Client: The target is a DUF1652 domain-containing protein from an unclassified Pseudomonas.

Target sequence: MLSHQDLQHLMEREFLPLRCQTTFDTEGAMTVRVTHPKTDEVVFVSSAIATQTLISSRDLLKLVGELRQSFAAARQGKAANGPVLGR

Starting minibinder: PSTEERFFRILVERAGLSERDARRFIRHFRREARRSREAARRALGFVIEFFLSPEHLPEFVEIAERAIDEFAREQ

Predicted complex (target, then binder):
Amino acid sequence: MLSHQDLQHLMEREFLPLRCQTTFDTEGAMTVRVTHPKTDEVVFVSSAIATQTLISSRDLLKLVGELRQSFAAARQGKAANGPVLGR
Amino acid sequence: PSTEERFFRILVERAGLSERDARRFIRHFRREARRSREAARRALGFVIEFFLSPEHLPEFVEIAERAIDEFAREQ
Repeated sequence: MLSHQDLQHLMEREFLPLRCQTTFDTEGAMTVRVTHPKTDEVVFVSSAIATQTLISSRDLLKLVGELRQSFAAARQGKAANGPVLGR
Repeated sequence: PSTEERFFRILVERAGLSERDARRFIRHFRREARRSREAARRALGFVIEFFLSPEHLPEFVEIAERAIDEFAREQ
């Protein structure tokens, strides 16, 4: 079972070189907030992420992939001139 | 200079990362390259989109792909 501290460290690593901050509510739901380290602009926020099912590294990889997809979808709907993210 | 040094320099000089952030990124990137080329390329996406000016993209891709080749062989 991954601790909140483990989840925080893994999330921070997966979004490098962007800054990634995680918080947890009293129910254990996670919020991930991604910002640009130089401008402090918020790039992406995902809330209410259930963490009780994050038991293995496979579960974590699936979560990261889903977050990256949500991030890419939000950028496509907003950014007209940005480069396409690598897969 | 070595491929890793060239990669470090382009992250700092073109992508504008601090030296500390560049080292953190390279450590993560090396880990991803050990998993697969696809994983390594996914890690580059944030650098390309949020840190790198388009005119530097060809140079960056050349250096990054060479770094993937070298890091994958370290296994």

Consultant: All structures and binding effects here are a model's predictions, presumably reasonable but not measured.

Client: What happens if the binder's His28 goes to Thr and Phe50 to Gly?

Consultant: His28, in helix 2, lies against the target's Arg13, Glu14 and Leu16. Phe50, in helix 3, meets target Leu18, Val43, Phe71 and Arg75, and its backbone hydrogen-bonds to His36. Predicted affinity is far lower, with no reliable placement of the binder. Glycine removes a hydrophobic side chain and may loosen the helix, but either swap could be responsible.

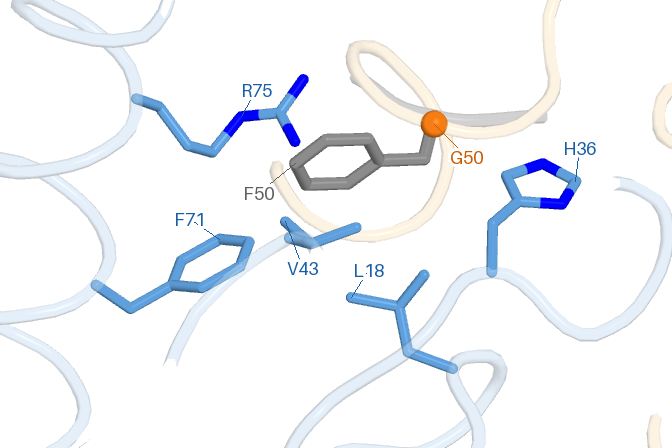
Phe50 to Gly, with the old side chain gray, the new residue orange, and target Leu18, His36, Val43, Phe71 and Arg75 blue. Only one of the repeated predictions is pictured each time, with dashes for its possible hydrogen bonds; some don't hold up in repeat predictions, and the text doesn't count them.

Client: What about Phe51 to Trp?

Consultant: Phe51, in helix 3, nestles among the target's loop residues Pro17, Leu18, His36 and Pro37. The modelled interface is about as good as before. Tryptophan keeps those partners, suggesting room for a larger ring but no reward for it. The parent sequence stays.

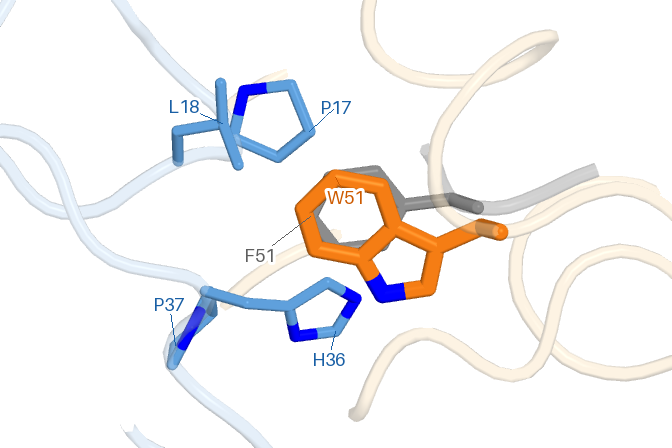
Phe51 to Trp beside target Pro17, Leu18, His36 and Pro37.

Client: And Arg35 to Lys?

Consultant: Arg35, in helix 2, only grazes the target's Leu61. The calculation has no real preference, so arginine remains. Lysine makes no lasting target contact, and probably little was at stake in so peripheral a position.

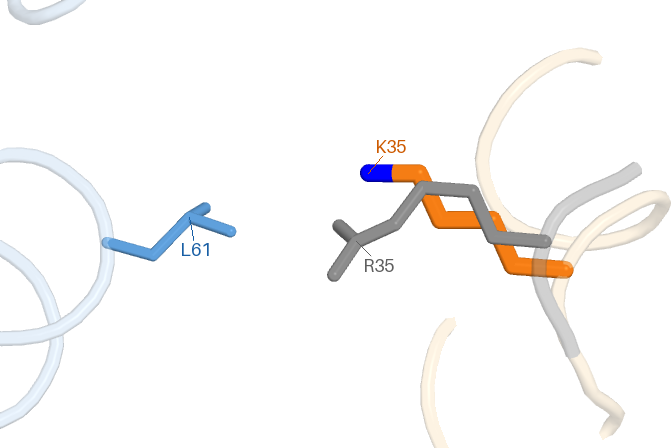
Arg35 to Lys near target Leu61.

Client: Suppose Arg42 goes to Gln and Phe50 to Val.

Consultant: Both are in helix 3. Arg42 makes a backbone hydrogen bond to the target's Arg68, while Phe50 spans the patch around target Leu18 and Phe71. Predicted affinity is higher, and both swaps enter the parent sequence. Gln42 just brushes Arg68, and Val50 keeps only Leu18 and Phe71. Removing a positive charge near Arg68 may help, or a compact hydrophobe may fit better, but the effects cannot be separated.

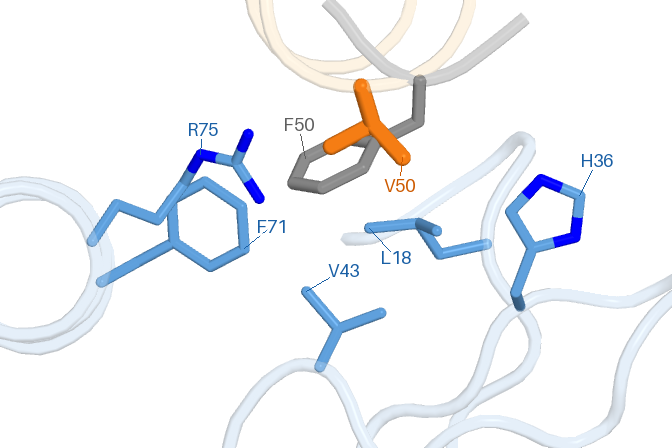
Phe50 to Val with target Leu18, His36, Val43, Phe71 and Arg75.

Client: How does His28 to Asp fare together with Val50 to Ala?

Consultant: His28 now rests on the target's Arg13 and Leu16, and Val50 on its Leu18 and Phe71. The pair is strongly disfavored by the calculation, which finds no trustworthy binding arrangement. Aspartate brings charge near a leucine and alanine offers less greasy surface, so either might hurt.

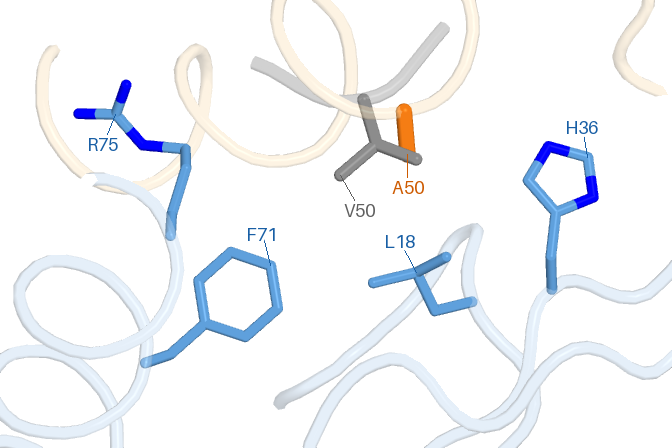
Val50 to Ala with target Leu18, His36, Phe71 and Arg75.

Client: What of Leu17 to Glu with Phe46 to Tyr?

Consultant: The binder's Leu17, in a loop, touches the target's Pro17. Phe46, in helix 3, sits among target Phe15, Leu18, Arg68 and Phe71. The modelled interface deteriorates sharply, leaving no dependable pose to inspect. Both swaps put polar groups into largely nonpolar contacts, plausibly costing water interactions that nothing replaces.

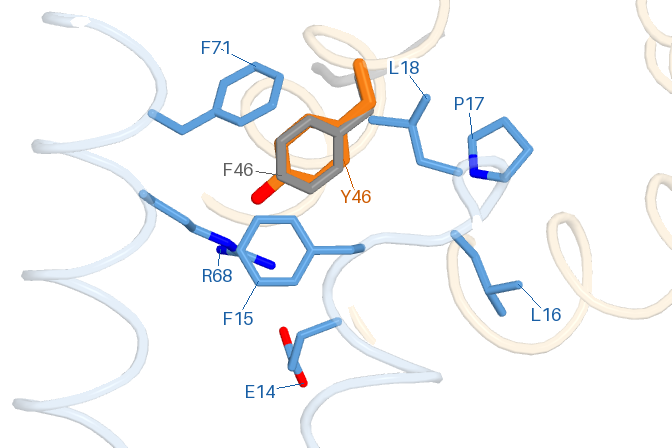
Phe46 to Tyr amid target residues including Phe15, Leu18, Arg68 and Phe71.

Client: And Gly16 to Leu with Phe51 to Gln?

Consultant: Gly16, in the binder's loop, hydrogen-bonds through its backbone to the target's Lys38, and Phe51 covers target Pro17, Leu18, His36 and Pro37. Predicted affinity is much lower, and the binder's position becomes uncertain. The loop may need glycine's backbone freedom, or the prolines may need a ring against them. This variant cannot say which.

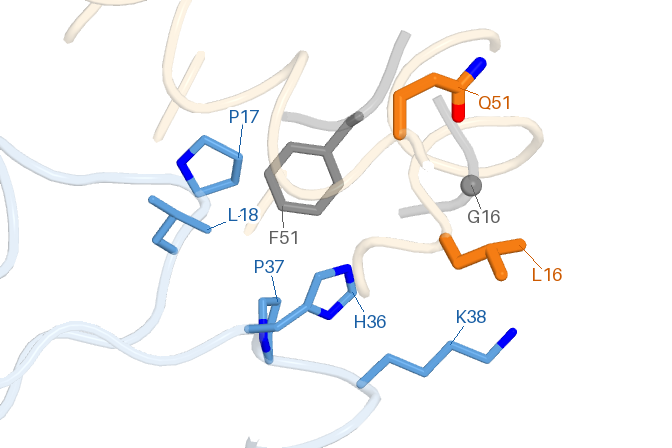
Phe51 to Gln and Gly16 to Leu near target Pro17, Leu18, His36, Pro37 and Lys38.

Client: What does His28 to Asp do alone?

Consultant: The histidine contacts the target's Arg13 and Leu16. Replacing it is heavily disfavored by the calculation. Asp28 still reaches Arg13 but loses Leu16, and a new salt bridge from binder Glu32 to target Arg68 does not compensate. Covering Leu16 seems to matter more than offering Arg13 an opposite charge. This swap could by itself explain the earlier drop alongside Ala50.

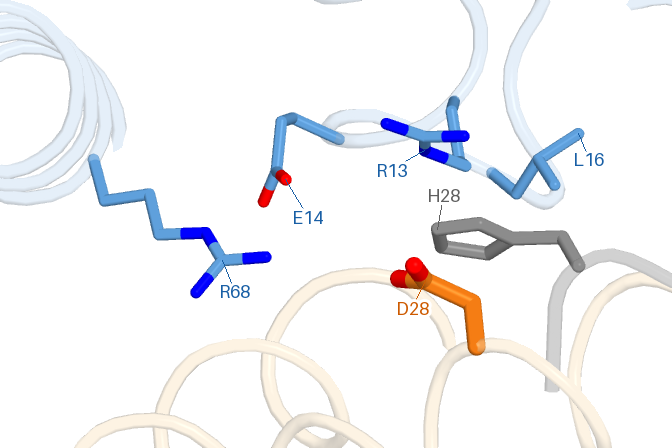
His28 to Asp with target Arg13, Glu14, Leu16 and Arg68.

Client: How about Val47 to Ile?

Consultant: Val47, in helix 3, leans on the target's Pro17. Predicted affinity is essentially unchanged. Isoleucine touches the same proline, its extra carbon apparently finding nothing more to bury, so valine stays.

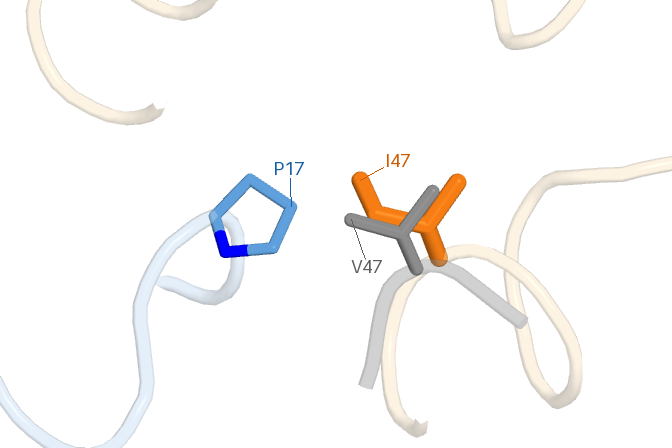
Val47 to Ile against target Pro17.

Client: And Arg24 to Met?

Consultant: Arg24, in helix 2, has only glancing contact with the target's Leu16 in the parent sequence. The modelled interface holds level, and the swap is not kept. Methionine also just skims Leu16, so losing the charge seems insufficient for a gain.

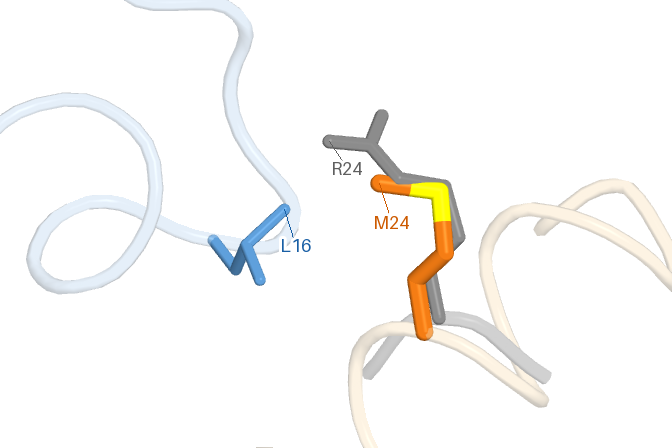
Arg24 to Met near target Leu16.

Client: What follows from Phe46 to Ala?

Consultant: That ring lies among the target's Phe15, Leu18, Arg68 and Phe71. Without it, predicted affinity is far lower. Alanine reaches only Leu18, presumably leaving a hollow where the ring was. Since this swap comes alone, it is good evidence that Phe46 anchors the modelled complex.

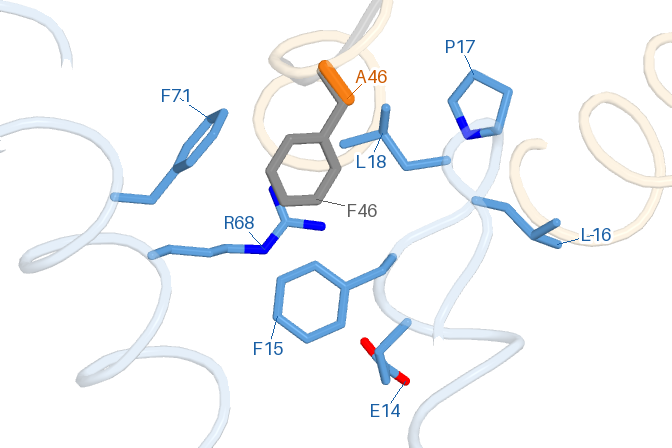
Phe46 to Ala amid target residues including Phe15, Leu18, Arg68 and Phe71.

Client: What about Glu49 to Gln?

Consultant: Glu49, in helix 3, has a backbone hydrogen bond to the target's Arg75, though its starting salt bridge to that residue is already gone. The swap is favored by the calculation and joins the parent sequence. Gln49 retains the bond and settles against target Phe71, perhaps because a neutral side chain suits an aromatic face. Elsewhere, binder Asp21 gains a salt bridge to target Arg19, which may contribute, although binder Arg24 also comes near that positive charge.

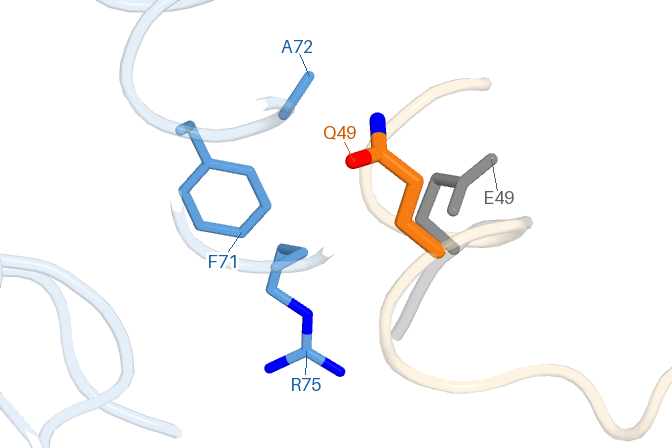
Glu49 to Gln with target Phe71, Ala72 and Arg75.

Client: And Asp21 to Glu?

Consultant: Asp21, in helix 2, makes that salt bridge to the target's Arg19. The modelled interface deteriorates, so aspartate stays. Glu21 loses the bridge and merely brushes target Pro37 and Lys38, while binder Gln49 slips off Phe71. The charge is identical, so the longer side chain probably misplaces it.

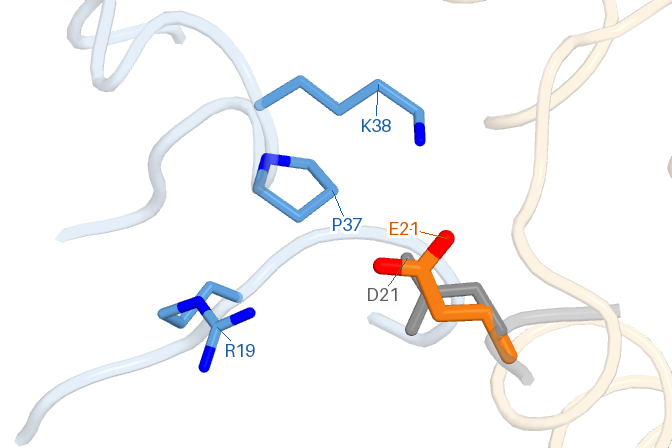
Asp21 to Glu with target Arg19, Pro37 and Lys38.

Client: What happens with Gly45 to Ser?

Consultant: Gly45, in helix 3, has no consistent contact with the target. With serine, predicted affinity is higher, and the swap is carried forward. Ser45 hydrogen-bonds to the target's Arg68. That bond is a likely reason, and replacing glycine may also steady the helix bearing Phe46.

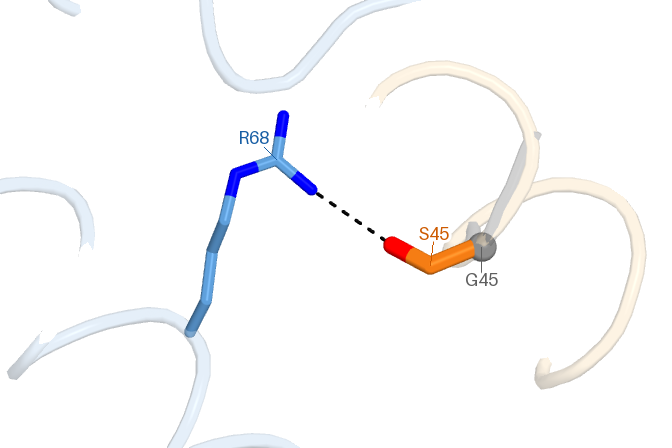
Gly45 to Ser beside target Arg68.

Client: How about Pro1 to Ser with Arg24 to Val?

Consultant: Pro1, at the binder's tip, makes no stable target contact, and Arg24 hardly reaches the target's Leu16. The modelled interface improves, and the parent sequence takes both swaps. Ser1 remains uninvolved, while Val24 sits properly against Leu16. A short, branched hydrophobe may fit where flexible methionine gained nothing, though valine is not tested alone.

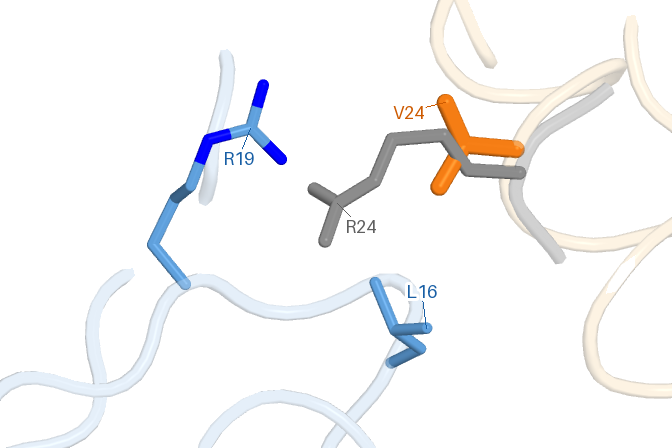
Arg24 to Val with target Leu16 and Arg19.

Client: And Phe46 to Tyr with Val50 to Phe?

Consultant: Phe46 contacts the target's Phe15, Leu18, Arg68 and Phe71, with Val50 sharing Leu18 and Phe71. The combination is strongly disfavored by the calculation. Phe50 regains target Val43 and the backbone bond to His36, but Tyr46 loses Arg68. Binder Gln42 and Ser45 also lose their hydrogen bonds to Arg68, and Gln49 leaves Phe71. The added bulk may shift helix 3. Tyr46 is suspect, appearing in both this drop and an earlier one, but it is never isolated.

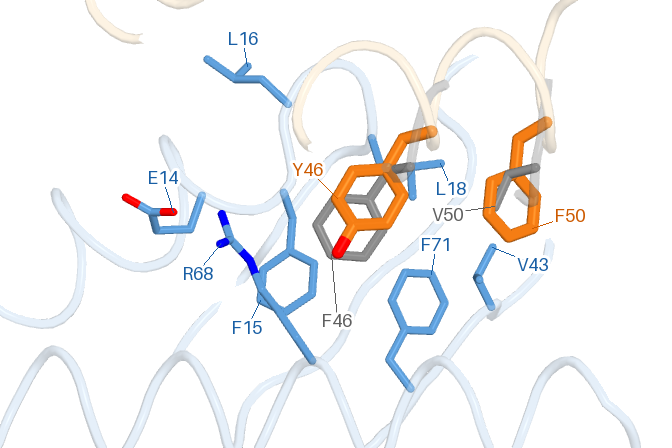
Phe46 to Tyr and Val50 to Phe with target residues including Phe15, Leu18, Val43, Arg68 and Phe71.

Client: What about Gln49 to Met?

Consultant: Gln49 lies against the target's Phe71 and has the backbone bond to Arg75. Predicted affinity stays about the same, so glutamine remains. Methionine preserves both contacts and adds target Ala72. The position seems content with either uncharged side chain.

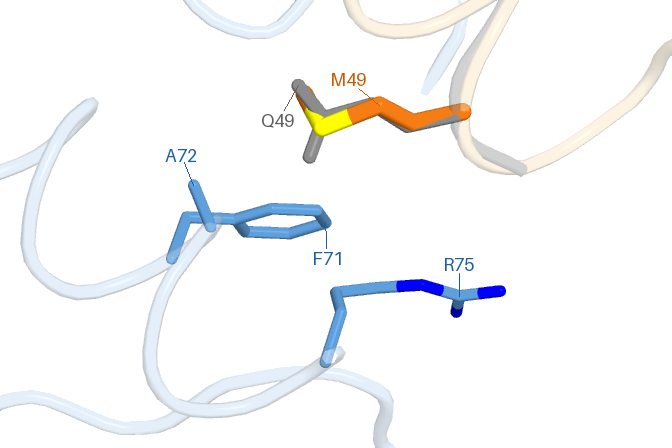
Gln49 to Met with target Phe71, Ala72 and Arg75.

Client: Which design is best overall?

Consultant: It combines Pro1 to Ser, Arg24 to Val, Arg42 to Gln, Gly45 to Ser, Glu49 to Gln and Phe50 to Val. Its predicted affinity is far higher than the starting design's, and its interface is modelled with confidence.

Final sequence: SSTEERFFRILVERAGLSERDARVFIRHFRREARRSREAARQALSFVIQVFLSPEHLPEFVEIAERAIDEFAREQ

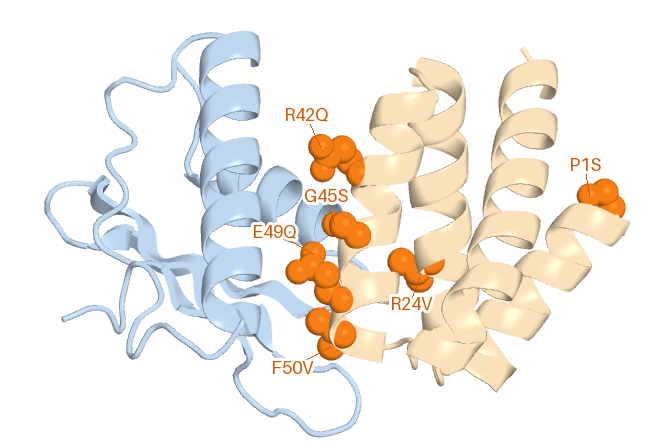
The final complex, with the target pale blue, the binder pale orange, and side chains that differ from the start as orange spheres.

Client: So what does this target want from a binder?

Consultant: The predictions favor hydrophobic cover for the target's Leu16, Pro17 and Leu18 and nearby Phe15 and Phe71. On the binder, Phe46 is the clearest anchor, with valine beside it at 50 and an aromatic ring, Phe or Trp, at 51. Leu17, Phe25 and Val or Ile at 47 surround target Pro17. Val24, Phe25 and His28 cover target Leu16, and that histidine also hydrogen-bonds to the backbone of target Arg13.

Around this core, the calculation favors well-placed polar groups: binder Asp21 for target Arg19, Ser45 and neutral Gln42 near target Arg68, and Gly16's backbone for target Lys38. Position 49 does best uncharged, as Gln or Met.

The predictions argue against shrinking Phe46 to alanine, putting aspartate at 28, or lengthening Asp21 to glutamate. Thr28, Tyr46, Glu17, Leu16, Gln51, and Gly or Ala at 50 in the binder also warrant caution, though each is disfavored only in combination with another swap.